The target was the THAP domain-containing protein 2-like of Diabrotica virgifera virgifera, represented by a sequence that may cover only one domain: MVSCAKRSCNHRAGVDKKKTSGITFHRFPKDPEHRKKWITFVNRGAWVPTTYSVLCSKHFSEKYIDRTSRSLVRLRDNAVPTIDLMQLQELSKLGGRNAYDFIKRAFQLILSNDQALKYSWKGMKGNRKFNDTRLATLLLRAADVTGLADSQKTSECAIQTCLNGLRRASDRKATVLNKTF

Design began from a 71-residue minibinder with the sequence: NSPEEKEIEELKDKLLDLFFELEEKMEENDIDDDPEWMSLMAKYFTLMASDNPTPEQLRKLVSEMEKLLSQ

Modelled complex:
Amino acid sequence: MVSCAKRSCNHRAGVDKKKTSGITFHRFPKDPEHRKKWITFVNRGAWVPTTYSVLCSKHFSEKYIDRTSRSLVRLRDNAVPTIDLMQLQELSKLGGRNAYDFIKRAFQLILSNDQALKYSWKGMKGNRKFNDTRLATLLLRAADVTGLADSQKTSECAIQTCLNGLRRASDRKATVLNKTF
Amino acid sequence: NSPEEKEIEELKDKLLDLFFELEEKMEENDIDDDPEWMSLMAKYFTLMASDNPTPEQLRKLVSEMEKLLSQ
Repeated sequence: MVSCAKRSCNHRAGVDKKKTSGITFHRFPKDPEHRKKWITFVNRGAWVPTTYSVLCSKHFSEKYIDRTSRSLVRLRDNAVPTIDLMQLQELSKLGGRNAYDFIKRAFQLILSNDQALKYSWKGMKGNRKFNDTRLATLLLRAADVTGLADSQKTSECAIQTCLNGLRRASDRKATVLNKTF
Repeated sequence: NSPEEKEIEELKDKLLDLFFELEEKMEENDIDDDPEWMSLMAKYFTLMASDNPTPEQLRKLVSEMEKLLSQ
């Protein structure tokens, strides 16, 4: 029985076949630079993976998962783990009356206003791109777990609205401070 | 570049402003479950997530939001 190397993860190859279908387990890459990214994600201090060490598929964005085969689920060659199930479970408990309310609450918890103002969804006008960040992936997965959103597009629009709302509030604050009687 | 694309972008900007004005009003009055606001919010995200919103759809939503804001 092989356990996922991420300590906050309880998935095991033998046990999870009985509890959840579709979870796969993947060995650490051989390339030193790629392998280092996986070790950093595991975050166990001085820990070093063995030849038997694995991470489960739940830690990977869907873009890295090749489902084109009906019999096998594979990670793409460049796959990097980004999803911490502990953080995902914590965020999914925040609640909300709808997807936007949930995403607004989660967004405010994980990203400061000052940091958020450095981003736009697509990275326009010199802003950092948010839509390919680990935080965006975490927010989208957390929203999916809640079942509140009709689609991933709806959740993406909600995140864009949060970013735009912070920008709007910042611009209005600056305008008020610049005006005098 | 087209006049229609310009109008769509202007209407989207207006919808964004109306959205936050309504959100501020609801928060100011401790209202978080008004059925009309929840319905308009759902319409907003459906339309803003659409690939091909029409100016007519956007204008209709603007009118509905302005009506709620004035109450």

The site considered on the target comprised the loop residues Arg97 and Asn98, together with helical residues that included Tyr100, Lys104 and a series of side chains from Lys153 to Arg172. All structures and binding outcomes described here were predicted computationally, and none was measured in an assay. Each mutant was built from, and compared with, the current lead. Initially this was the starting design, which could not be placed on the target with confidence.

For Glu10Ala/Leu16Thr/Ser63Ala, the prediction was of no appreciable difference in binding. Neither this mutant nor the starting design had a reliable placement, so their contacts could not be compared. Removing a charge and introducing a short polar side chain in the first helix, along with removing a hydroxyl from the third, brought no evident benefit, and the starting design was retained.

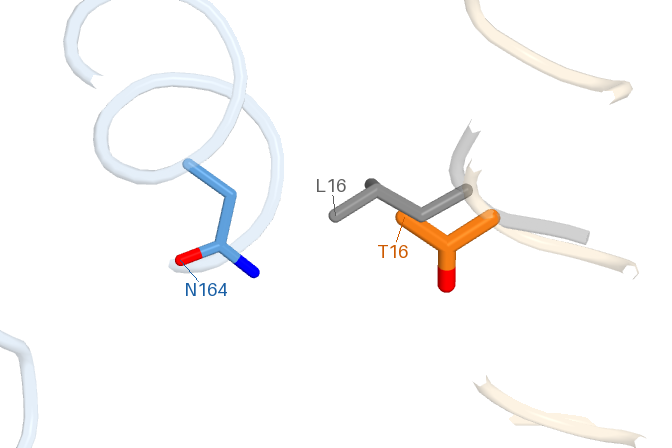
Leu16Thr is shown near target Asn164, with the old side chain in gray, the new one in orange and the target residue in blue. Each close-up shows one of several predicted models, with close polar atoms joined by dashes; the description keeps to bonds found in a majority of the models.

The binder was next changed by Phe19Tyr/Phe45Asp/Ala49Arg, and what followed was an impairment of predicted binding. The mutations added a hydroxyl to the first helix and replaced two nonpolar side chains of the second with charged ones. A loss of hydrophobic surface may have been responsible, but neither complex was defined well enough to show this.

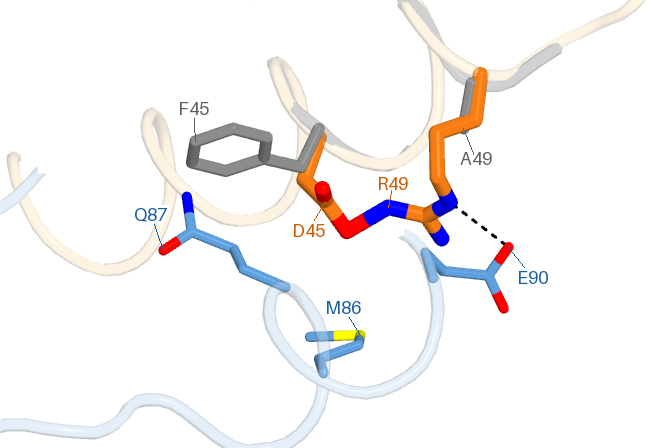
Phe45Asp/Ala49Arg is shown with target Met86, Gln87 and Glu90, the old binder being superimposed on the new pose.

With Leu16Gln adopted, the target was expected to be held far more tightly. The binder now took up a well-defined position, in which Gln16, in the first helix, lay against target Asn164 and formed a hydrogen bond with it. Unlike leucine, glutamine can both donate and accept hydrogen bonds, and it reaches farther than the threonine tried earlier. Pairing of the two amides plausibly helped to fix the helix in register. This mutant became the current lead.

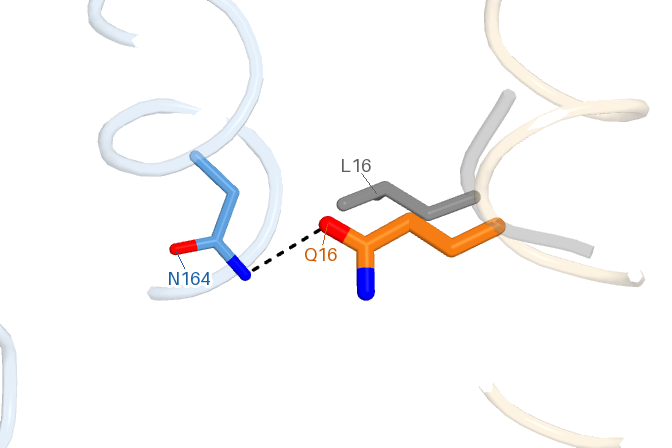
Leu16Gln is shown beside target Asn164.

The calculations indicated that Phe19Tyr/Phe20Asn/Phe45Met strongly disfavored complex formation. In the current lead, these three phenylalanines converged on target Thr161. Phe19 also met target Tyr100, Phe20 covered target Asn164, Gly165 and Arg168, and Phe45 reached from the second helix to target Tyr100, Cys157 and Ala158. The mutant had no dependable placement, suggesting that this aromatic cluster mattered, although the individual mutations could not be weighed separately.

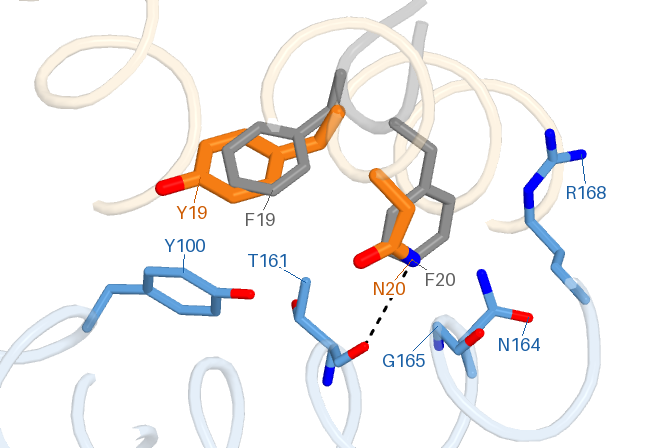
Phe19Tyr/Phe20Asn is shown with target Tyr100, Thr161, Asn164, Gly165 and Arg168.

For Asp51Asn, the computed verdict was much worse binding. Asp51, in a binder loop, had formed a salt bridge with target Lys153, and after the mutation the binder could no longer be positioned reliably. Because asparagine preserves the approximate size and shape of aspartate, the result pointed to the negative charge as the important property.

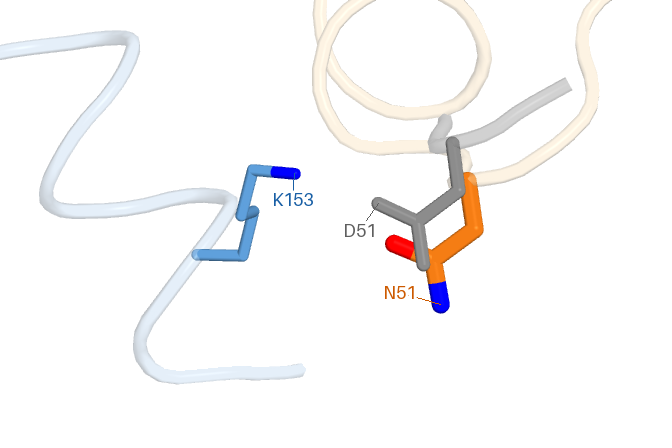
Asp51Asn is shown beside target Lys153.

Changing the binder by Glu21Asp/Asp32Pro/Asp33Gly led to an enhancement of modelled binding. In the first helix, Glu21 had only grazed target Arg168, whereas the shorter Asp21 formed a salt bridge with it, and binder Glu24 lost its own bridge to that arginine. In the loop, a backbone hydrogen bond from Asp32 to target Arg97 gave way to packing by Pro32, while position 33 remained in marginal contact. Either the rearranged charge pairing or a loop restrained by proline could have helped. All three mutations were carried forward.

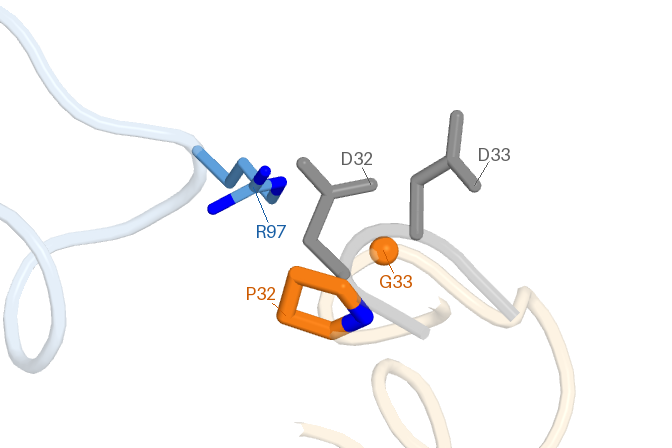
Asp32Pro/Asp33Gly is shown with target Arg97.

Were Gln16Leu/Asp21Glu/Gly33Asp adopted, the target would be held far more weakly, according to the prediction. These reversions left Pro32 as the only difference from the starting design. Leu16 still rested against target Asn164 but offered no hydrogen bond, and the salt bridge to target Arg168 passed from binder position 21 back to Glu24. The loss agreed with the earlier effect of Gln16 alone, though the other reversions may have contributed.

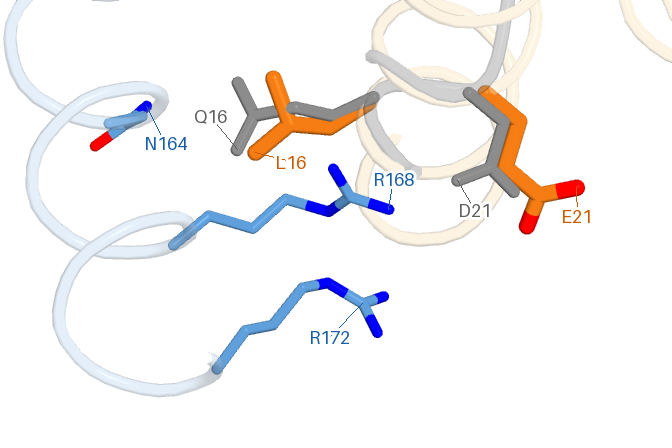
Gln16Leu/Asp21Glu is shown with target Asn164, Arg168 and Arg172.

In the calculations, Phe20Ile/Glu23Ile/Glu24Arg weighed heavily against complex formation. Besides removing the Phe20 ring, it eliminated two acidic contacts of the first helix. Glu23 had packed against and hydrogen-bonded to target Tyr100 while pairing with target Lys104, and Glu24 had paired with target Arg172. No credible arrangement remained. An arginine facing Arg172 would probably be repelled, but that effect could not be separated from the other losses.

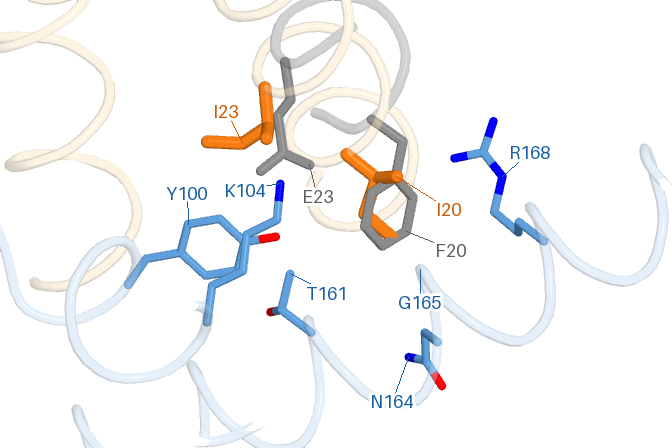
Phe20Ile/Glu23Ile is shown with target Tyr100, Lys104, Thr161, Asn164, Gly165 and Arg168.

The prediction for Asp21Ala/Glu23Ala/Pro32Val was much poorer binding. The alanines removed the carboxylates that had engaged target Arg168, Lys104 and Tyr100, and valine replaced the proline lying against target Arg97. The binder's position became uncertain even though all three interface phenylalanines were present, which suggested that aromatic packing was insufficient by itself on this basic surface.

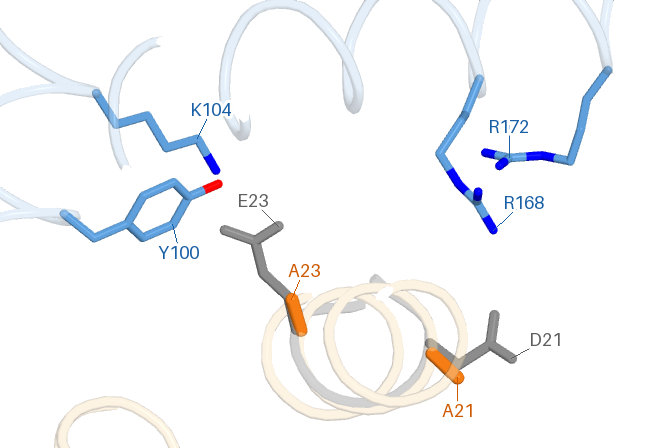
Asp21Ala/Glu23Ala is shown with target Tyr100, Lys104, Arg168 and Arg172.

When the binder was altered by Pro32Gln/Gly33Glu/Phe45Leu, predicted binding was impaired. Gln32 lost the proline's contact with target Arg97, although Glu33 gained a salt bridge there. Leu45 kept target Tyr100, Cys157 and Ala158 as neighbors and added Ala99 and Thr154, but no longer reached Thr161. Elsewhere, binder Met41 and Ala49 gained packing against target Asn98 and Cys157, respectively, while Gln16 lost its packing against target Asn164. The new contacts apparently did not compensate for those given up.

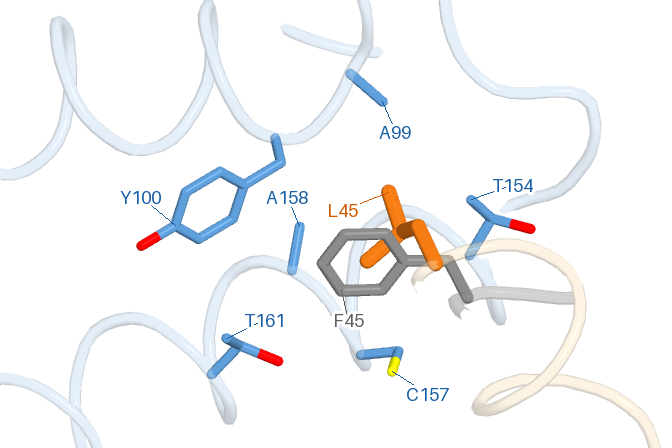
Phe45Leu is shown with target Ala99, Tyr100, Thr154, Cys157, Ala158 and Thr161.

With Phe20Arg in place, the target was expected to be held much more weakly. Whereas the ring had spanned target Thr161, Asn164, Gly165 and Arg168, arginine packed only against Gly165, and binder Gln16 and Pro32 also lost their packing. A glycine leaves a shallow hollow on a helix that a flat ring can cover well. A flexible cation probably suited neither that hollow nor the nearby target arginines.

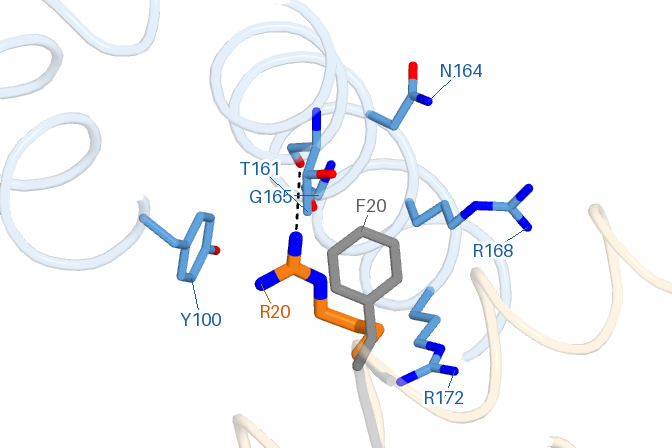
Phe20Arg is shown with target Tyr100, Thr161, Asn164, Gly165, Arg168 and Arg172.

The calculations found Met26Phe essentially neutral toward complex formation. Neither side chain at this first-helix position made a persistent contact with the target, so the added ring presumably had nothing there to engage. The current lead kept its methionine.

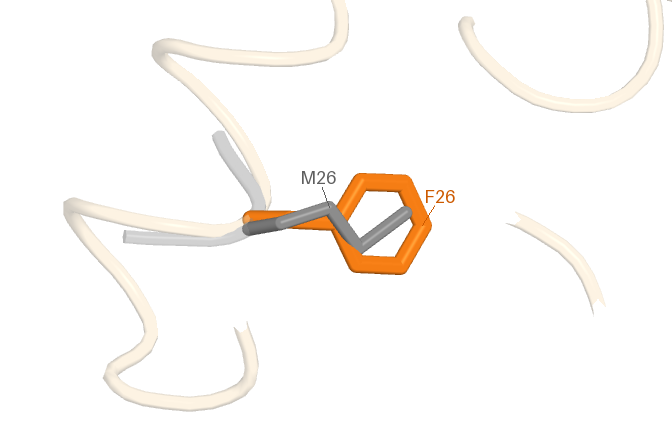
Met26Phe is shown with no target residue close enough to be drawn.

For Tyr44Ile, the computed result was far worse binding. Tyr44, in the second helix, had only brushed target Thr161, yet the mutant could not be placed with any assurance. So slight a contact did not explain the loss. The tyrosine may have supported the binder's own packing, or the β-branched isoleucine may have fitted the helix poorly.

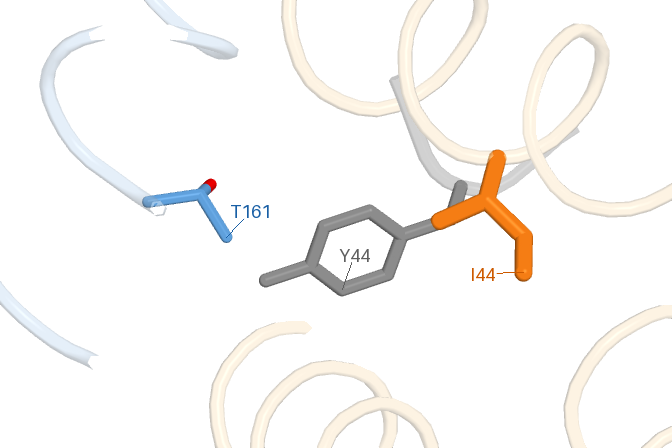
Tyr44Ile is shown near target Thr161.

Modifying the binder by Asp17Asn had no net effect on predicted binding. Both residues made only glancing contact from the first helix with target Arg168, and the mutation was not kept. The contrast with Asp51Asn suggested that the value of a negative charge depended on whether it was positioned to form a salt bridge.

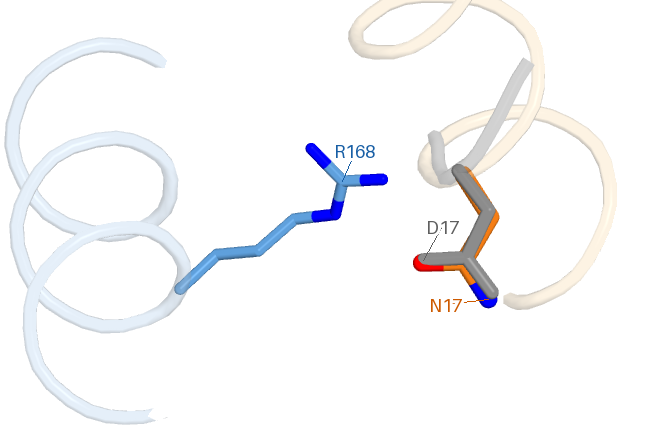
Asp17Asn is shown near target Arg168.

Were Phe19Ile/Phe20Ser/Phe45Trp introduced, the modelled hold on the target would be far weaker. The aromatic packing around target Tyr100 and Thr161 gave way to an ill-defined complex. Enlarging the ring at position 45 thus did not make up for removing the other two, although the effect of tryptophan by itself remained unknown.

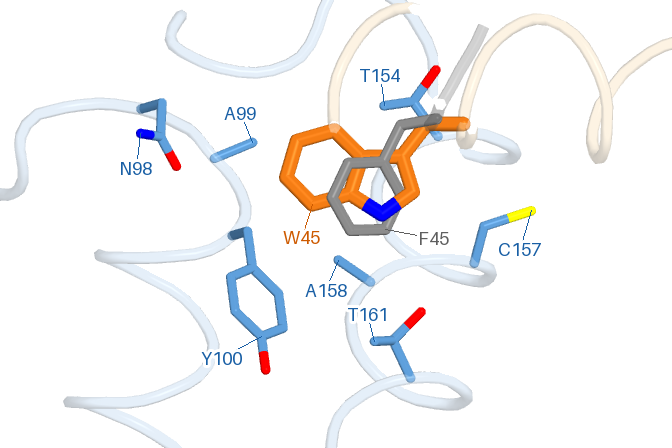
Phe45Trp is shown with target residues including Tyr100, Cys157, Ala158 and Thr161.

The calculations showed Gln16Met/Pro32Arg/Phe45Tyr to be highly unfavorable to complex formation. The binder shifted, and Met16 lay against target Gln160 and Asn164 without the former hydrogen bond. Arg32 still contacted target Arg97, but Tyr45 packed only against target Thr154 and Cys157, and binder Phe20 lost its packing with target Thr161, Asn164 and Arg168. New salt bridges, from binder Asp17 to target Arg168 and from binder Glu23 to target Arg97, seemingly could not offset the displaced aromatic cluster.

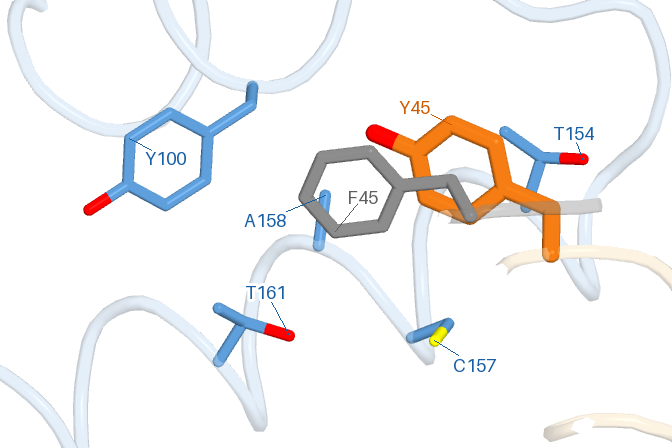
Phe45Tyr is shown with target Tyr100, Thr154, Cys157, Ala158 and Thr161.

For Lys12Arg/Met41Gln/Val62Ile, the prediction was better binding. In the second helix, Met41 had rested against target Tyr100, whereas Gln41 formed a hydrogen bond with target Asn98. Positions 12 and 62, in the first and third helices, had no lasting target contact before or after. The new amide pairing was therefore the most direct explanation, though indirect effects of the other mutations were not excluded. All three entered the current lead.

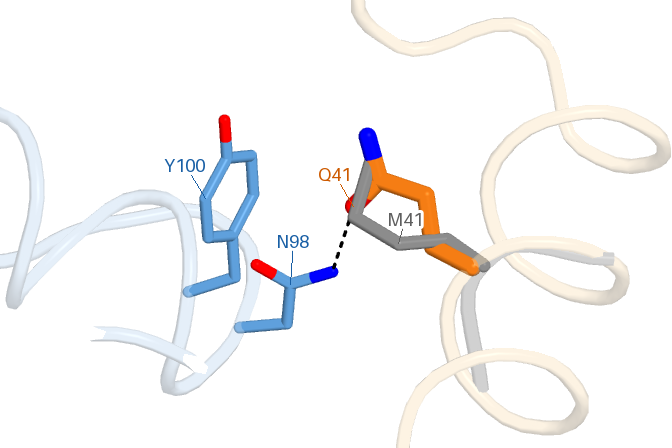
Met41Gln is shown with target Asn98 and Tyr100.

The binder was changed by Asn1Pro/Gln16Glu/Thr46His, with little net consequence for computed binding. The terminal residue remained without a stable target contact, and His46, in the second helix, gained only a light touch on target Thr154. Glu16 kept the hydrogen bond to target Asn164 but not the packing, consistent with the hydrogen bond being the more useful feature at this position. These mutations were not retained.

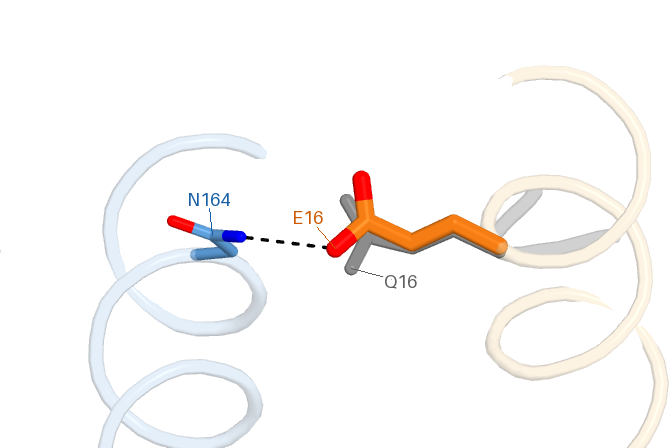
Gln16Glu is shown beside target Asn164.

The best design overall carried Lys12Arg/Leu16Gln/Glu21Asp/Asp32Pro/Asp33Gly/Met41Gln/Val62Ile. It had a confidently modelled interface and was predicted to bind far better than the starting design. Its sequence was: NSPEEKEIEELRDKLQDLFFDLEEKMEENDIPGDPEWMSLQAKYFTLMASDNPTPEQLRKLISEMEKLLSQ

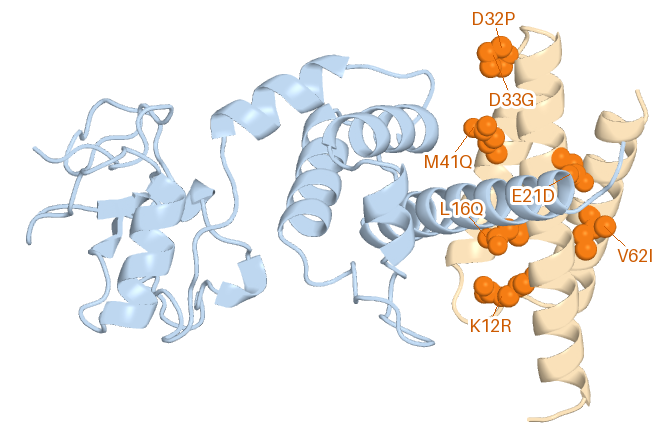
The whole final complex is shown with the target in pale blue, the binder in pale orange and the side chains that differ from the starting design as orange spheres.

Taken together, the predictions favored a binder with an aromatic center, in which Phe19, Phe20 and Phe45 covered the target surface around Tyr100, Thr161 and Gly165. Only Phe20 was tested alone, but every mutant that altered this cluster fared worse. Beside it, they favored a long hydrogen-bonding side chain at binder position 16, with glutamine facing target Asn164 providing the clearest single gain. Gln41 opposite target Asn98 and Pro32 against target Arg97 were favored as parts of combined mutations. Binder Met38 also packed against target Arg97, and Ala49 against target Lys153 and Thr154, though neither contribution was isolated.

Around this center, the predictions favored acidic side chains matched to the target's basic ones: above all Asp51 with Lys153, and also Asp21 with Arg168, Glu24 with Arg172, and Glu23 and the untested Glu27 with Lys104. They argued against neutralizing the paired acids that were tested, placing arginine at position 20, using a nonpolar residue at position 16, or exchanging Tyr44 for isoleucine despite its slight contact. They also gave no support to gaining peripheral salt bridges at the expense of the central aromatic packing.